# Varying a nanobody against a bacterial translation initiation inhibitor

The starting design was a nanobody modelled against the surface loops of a translation initiation inhibitor from Alphaproteobacteria, touching them with its CDRs and part of its framework.

Target sequence: MDDASPYKNQFLESLTVPPGTDLLMLSGVTPPIIDATVPDDTVAAYGDTETQTRGVLKDIAATLAKRGFAMKDVVKMQAFLVGDPAKGGKADFPAFSKAYLEFFGTSQNPNIPVRTRAQVTSLVWPGWLVEIEVIAAKRR

Starting nanobody: QLQLVESGGGLVQAGGSLRLSCTASGSTKTAGWFRQGPGKEREFVAWIIVLLGRTYYVDSVKGRFTISRDNAKNTLYLQMNSLKSEDTAVYYCAAYSLSEKYTLYWGKGTRVTVSS

A model of the two together, with the target as the first chain:
């Protein structure tokens, strides 16, 4: 990755997956509930963008582990963000990055995937601010 | 006003299974289970967004408990497998009605005791 890039340590421009690799594709993962005692179609039930992102990434890690994969095996990520009403209706990309960098580009996991992020108007359920889809690849 | 009636509690041996039921007097939008163990605060166990089939679980029950719903009977289930002594609690059904989304309704609870 180009050292002059403002995002040089967050994602790759490209990645080649060689022959003899098992691919695992996950459906989009939506945020875990953190408070079922508030209406579960509100942001409060799931937390802010950082909280939702961390929860989604933890759930992705757990799902990968059940299939014999790990976060280090993630080669591609697509993330959809919704504007947070508490942030003027804008997607909180910095909060996403804060949680993301706990899982990628760390001493425990130096790998980073190719990645797309986009703000969308809504996800399937009100209160969800983040949905993340990944593809993982692991040699046999 | 939504009424919730739990059943299926009882005494069970560690490693055993129980299925809790919660019948609602009307349609629910979302629903789930909480529990309160001896000397403990009420804790979240499982939740379902009925329309989506999206489920949630507290970490201590993942892989052992399954929440499900029979829409025709307005009945919520909690299948509890591989029960442990720490699962001993009064289990409460909770739900938001389809027509009154801001009020969380509670059942009276059903007691589950897991013996060693």
């Amino acid at each position: 990755m180009d050292d002059a890039s403002p995002y040089k340590n967050q994602f790759l421009e490209s990645l080649t997956v060689p022959p003899g690799t098992d691919l695992l594709m996950l459906s989009g993962v939506t945020p875990p509930i953190i408070d079922a005692t508030v209406p579960d179609d509100t942001v409060a039930a799931y937390g802010d963008t950082e909280t939702q992102t961390r929860g989604v990434l933890k759930d992705i890690a757990a799902t990968l582990a059940k299939r014999g994969f790990a976060m280090k095996d993630v080669v591609k990520m697509q993330a959809f963000l919704v504007g947070d009403p508490a942030k003027g209706g804008k997607a909180d990309f910095p909060a996403f990055s804060k949680a993301y960098l706990e899982f990628f580009g760390t001493s425990q996991n130096p790998n980073i995937p190719v990645r797309t992020r986009a703000q969308v108007t809504s996800l399937v359920w009100p209160g969800w601010l983040v949905e993340i889809e990944v593809i993982a690849a692991k040699r046999r | 006003q939504l009424q919730l009636v739990e059943s299926g509690g009882g005494l069970v041996q560690a490693g055993g299974s129980l299925r809790l039921s919660c019948t609602a007097s009307g349609s629910t939008k979302t629903a789930g289970w909480f529990r309160q163990g001896p000397g403990k605060e009420r804790e979240f166990v499982a939740w379902i967004i009925v329309l989506l089939g999206r489920t949630y679980y507290v970490d201590s029950v993942k892989g052992r408990f399954t929440i499900s719903r029979d829409n025709a009977k307005n009945t919520l289930y909690l299948q509890m497998n591989s029960l442990k002594s720490e699962d001993t609690a009064v289990y409460y059904c909770a739900a938001y009605s389809l027509s009154e989304k801001y009020t969380l309704y509670w059942g009276k609870g059903t007691r589950v005791t897991v013996s060693s």

Numbering runs sequentially along each chain, with no antibody scheme. All structures and binding outcomes here were computed, not measured.

In CDR1, K29 formed a salt bridge with target D41, T30 hydrogen-bonded to target D40, and both leaned on target W125. In and around CDR2, W47 also bonded to target D40, I49 met target W125, and L52 lay against target V124, W125 and W128. Binder R54 hydrogen-bonded to the target's own T30, and Y56 covered target P32 and I33.

Binder F44 and W47 rested on target I33 and A36, and F34 and L104 on target T37. In CDR3, Y96 bonded to the target backbone at T37 and V38, while Y102 touched target P39. This design was the first reference, meaning the best so far, from which each round began.

1. The first round changed Y to F at position 56. Basically, the mutation pushed predicted binding upward, and the variant became the reference. The ring still covered target P32 and I33 and now reached Y46, in a helix. Elsewhere, binder R54 gained target W128, while L52 lost target V124. Dropping the hydroxyl may have let the ring settle better into this largely nonpolar patch.

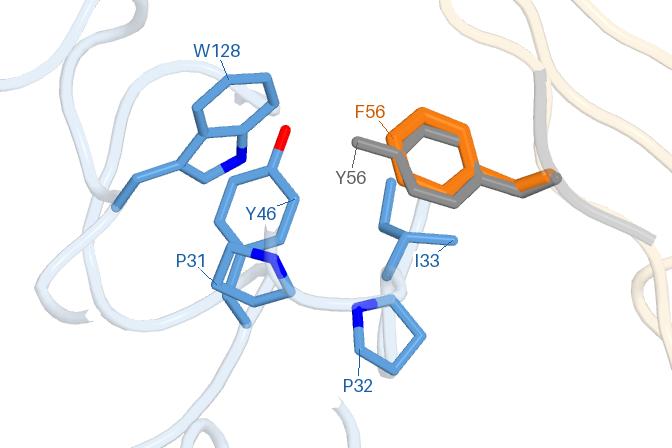
Y to F at position 56 near target P32, I33 and Y46, with the old side chain gray, the new one orange and target residues blue. Dashes in these pictures mark polar contacts in a single prediction; the description keeps to bonds found in a majority of the models.

2. This round combined T to I at position 30, L to F at 52 and F to P at 56. With these in place, the reference remained by far the better predicted binder. The variant could not be placed reliably on the target. Isoleucine lacks the hydroxyl that bonded to target D40, phenylalanine adds bulk beside target W125 and W128, and proline removes the aromatic face from target P32 and I33. Any of these could have contributed.

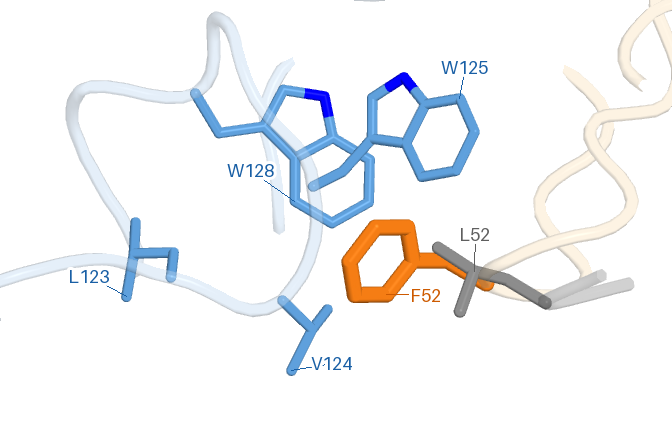
L to F at position 52, overlaid on the reference pose near target V124, W125 and W128.

3. Next came W to V at position 47, R to Y at 54 and Y to T at 96. So altered, the nanobody was predicted to bind far less readily, and the reference stayed. No trustworthy pose emerged. The original side chains had all made hydrogen bonds: W47 to target D40, R54 to target T30 and P31, and Y96 to the target backbone. Disrupting that network plausibly mattered, though the effects could not be separated.

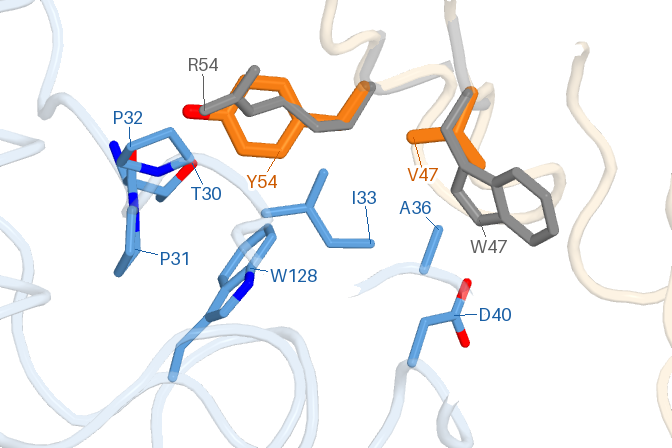
R to Y at position 54 and W to V at 47, overlaid on the reference pose near target T30, P31, I33, A36 and D40.

4. With I to V at position 49, F to L at 56 and K to M at 101, binding was expected to be much poorer than the reference's. The docking became uncertain. Valine shortened the side chain facing target W125, and leucine removed the ring beside target Y46. Binder K101 had only grazed target P39 and D41, making it a less obvious suspect without clearing it.

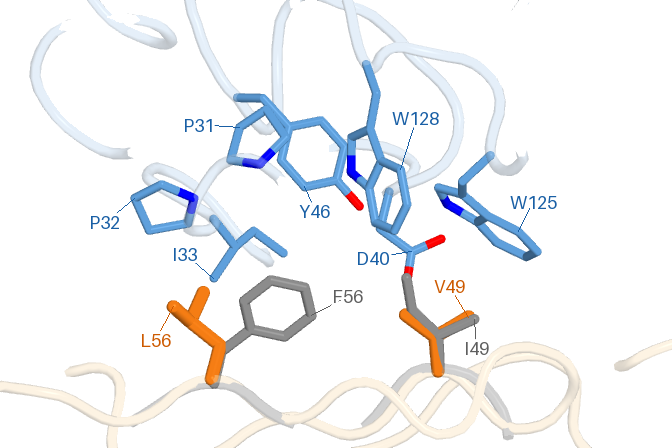
F to L at position 56 and I to V at 49, overlaid on the reference pose near target P32, I33, Y46 and W125.

5. Here the sole mutation was L to W at position 52. In short, it drove predicted binding sharply downward and was dropped. Leucine had nestled against target W125 and W128, whereas the variant found no convincing placement. An indole was probably too large to fit beside those rings.

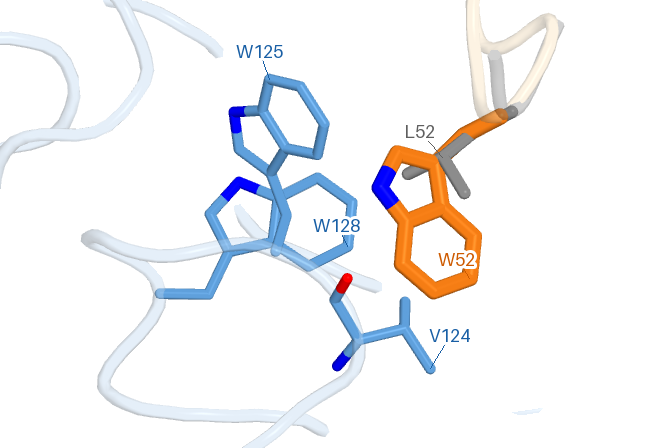
L to W at position 52, overlaid on the reference pose near target V124, W125 and W128.

6. When T to Q at position 30 went ahead, the reference was still predicted to be much the better binder. The small threonine had bonded to target D40 while touching W125, and the variant's position was left unresolved. Glutamine can also hydrogen-bond, but its longer reach presumably did not suit this space.

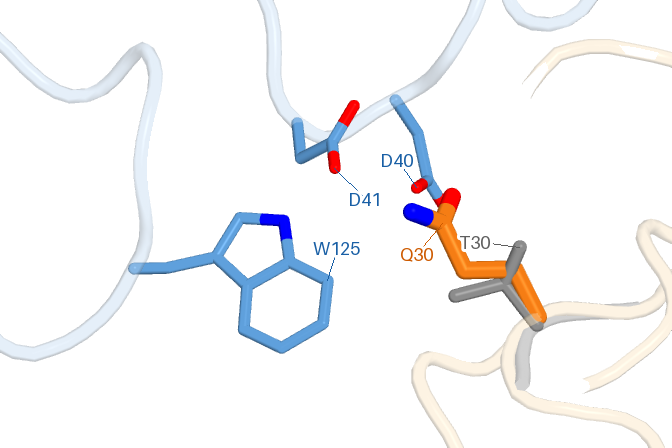
T to Q at binder position 30, overlaid on the reference pose near target D40, D41 and W125.

7. Carrying F to M at position 56, the nanobody was predicted to bind far less readily than the reference. Methionine kept target P32 and I33 but lost Y46, while binder Y96 gained a bond to the backbone of target A36. The starting tyrosine had also lacked the Y46 contact, so the large drop may have owed more to replacing a flat ring with a flexible chain.

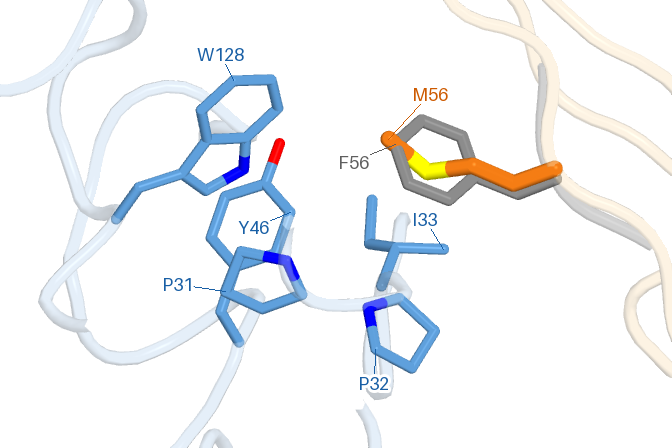
F to M at position 56 beside target P32, I33 and Y46.

8. With Y to R at position 102, binding was expected to be better, and this variant became the reference. The CDR3 arginine preserved the contact with target P39 and added a salt bridge to D41. Binder Y96 also picked up target D40 and the backbone of A36. Arginine seemed to suit the site because its aliphatic stem could lie on the proline while its charged tip met the aspartate.

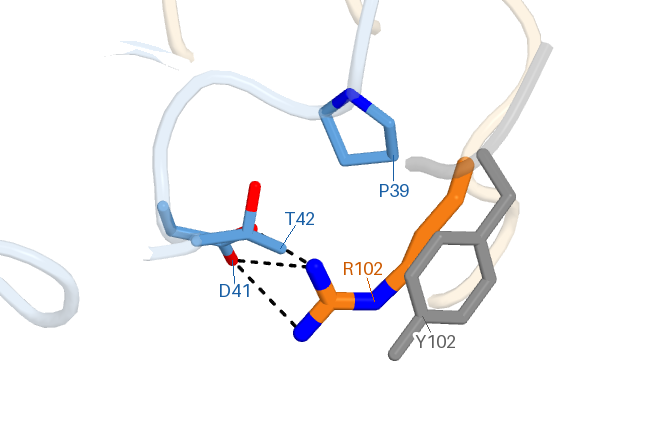
Y to R at position 102 beside target P39, D41 and T42.

9. This round changed F to I at position 56. Put simply, it sent predicted binding steeply downward, so phenylalanine stayed. The ring had spanned target P32, I33 and Y46, but isoleucine gave no dependable pose. Hydrophobicity alone was apparently insufficient, and a shorter, branched side chain probably could not cover the same surface.

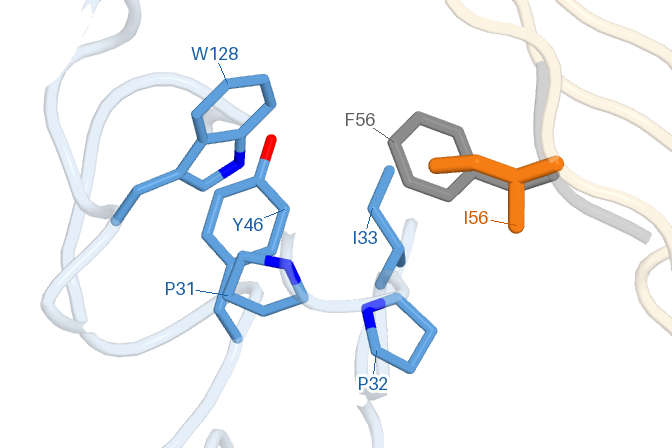
F to I at position 56 beside target P32, I33 and Y46.

10. This variant combined K to R at position 29, F to Y at 56 and Y to R at 96. Once they went ahead, the reference was outperformed in predicted binding, and all three were carried forward. R29 kept the salt bridge to target D41 and the contact with W125, and now also packed against D41. R96 gave up target P39 but formed a salt bridge with D40 and bonded to the backbone of A36, T37 and V38. The restored Y56 lost target Y46, and binder F34 lost a contact with target A36. Better pairing with the acidic loop was a plausible explanation, but the gain belonged to the set.

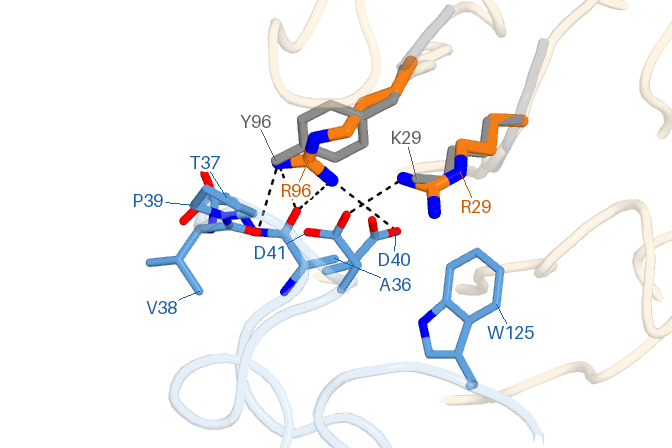
Y to R at position 96 and K to R at 29 beside target A36 through D41 and W125.

11. Given L to F at position 52 on its own, the nanobody was predicted to bind less readily, and leucine stayed. Both side chains touched target V124, W125 and W128, so the contacts did not explain the decline. Together with tryptophan's larger penalty, it suggested limited room for bulky rings.

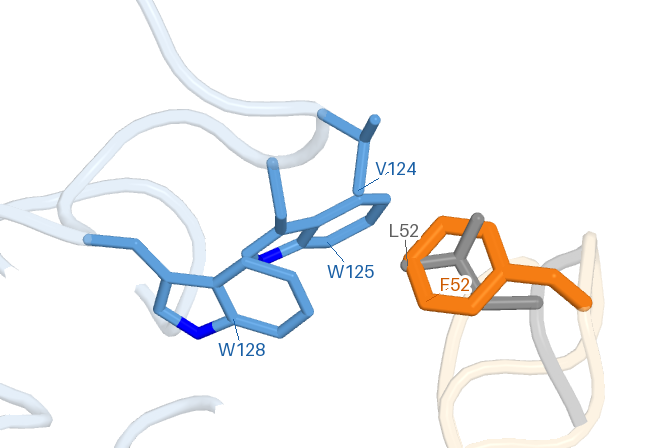
L to F at position 52 beside target V124, W125 and W128.

12. With R to Y at position 54, R to K at 96 and R to N at 102, binding was expected to be far poorer than the reference's. No reliable complex resulted. R54 had bonded to target T30 and P31, R96 to target D40 and the nearby backbone, and R102 to target D41. Tyrosine and asparagine are uncharged, while lysine lacks arginine's broad hydrogen-bonding head, so each could have played a part.

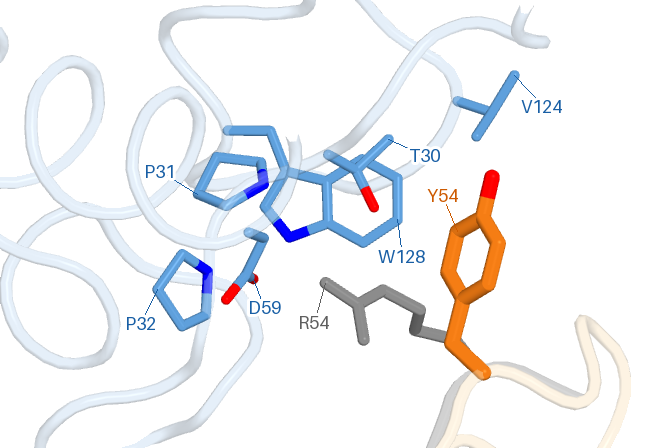
R to Y at position 54, overlaid on the reference pose near target T30, P31, D59 and W128.

13. The next mutation was I to P at position 49. Essentially, it pushed predicted binding far downward and was set aside. Isoleucine had rested on target W125, and the variant could not be docked with confidence. Proline may have both removed that support and distorted the CDR2 backbone.

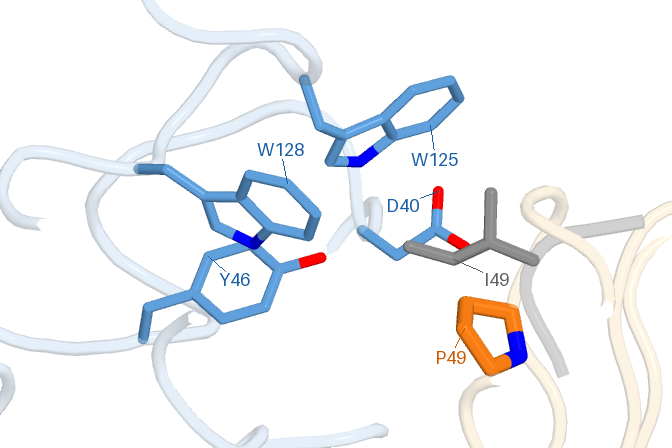
I to P at position 49 near target D40, Y46, W125 and W128.

14. When T to S at position 30 went ahead, the reference remained the better predicted binder. Serine kept the hydrogen bond to target D40 but no longer packed against D40 or W125. Binder R29 lost its packing against target D41 and W125, and L52 lost target V124. New contacts, from I49 to target D40 and a salt bridge from K101 to target D41, did not compensate. Threonine's methyl group appeared to help keep this region snug.

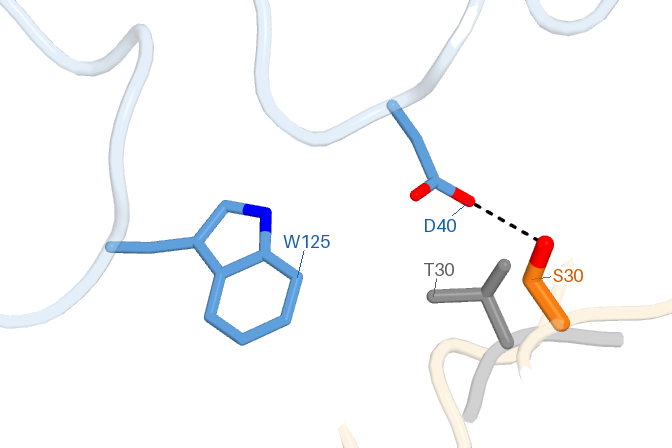
T to S at binder position 30 beside target D40 and W125.

15. Bearing I to W at position 49, the nanobody was predicted to bind much less readily, and the reference stood. Isoleucine had fitted against target W125, whereas the variant had no credible pose. The much larger side chain probably crowded the target's aromatic residues.

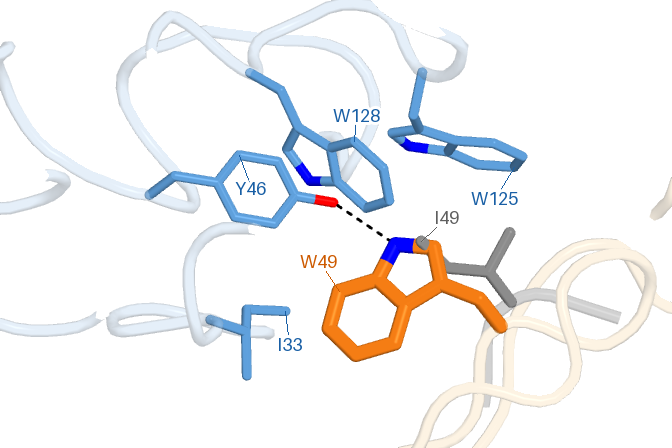
I to W at position 49 near target I33, Y46, W125 and W128.

The best design overall was the variant from round 10, with a confidently modelled interface and far better predicted binding than the start. Its net mutations were K to R at position 29, Y to R at 96 and Y to R at 102, since position 56 had returned to tyrosine.

Final nanobody: QLQLVESGGGLVQAGGSLRLSCTASGSTRTAGWFRQGPGKEREFVAWIIVLLGRTYYVDSVKGRFTISRDNAKNTLYLQMNSLKSEDTAVYYCAARSLSEKRTLYWGKGTRVTVSS

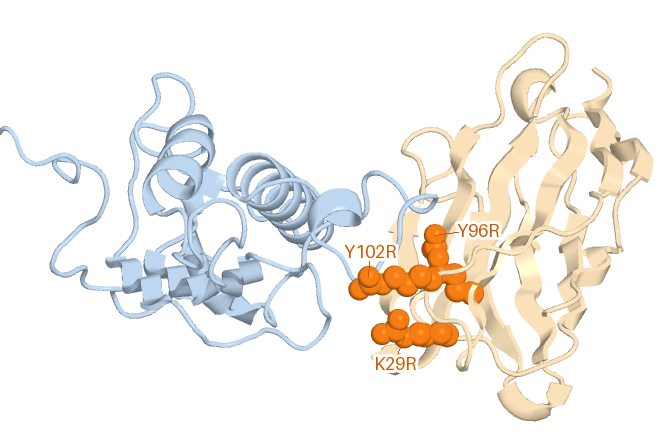
The whole final complex, with the target pale blue, the binder pale orange and the changed side chains R29, R96 and R102 as orange spheres.

Against this target, the predictions favored positive charge facing the acidic loop: binder R29 and R102 at target D41, and R96 at target D40 and the preceding backbone. Only R102 was introduced alone. They also favored compact side chains around target W125, namely threonine at binder position 30, with both its hydroxyl and its methyl, isoleucine at 49 and leucine at 52.

Position 56 did best with an aromatic ring over target P32 and I33. Phenylalanine beat tyrosine in direct comparison, although the best design carried tyrosine. Binder W47 and R54 supplied hydrogen bonds that looked worth keeping, but they were changed only in combinations. The predictions disfavored extra bulk at 30, 49 and 52, serine at 30, proline at 49 and nonaromatic side chains at 56.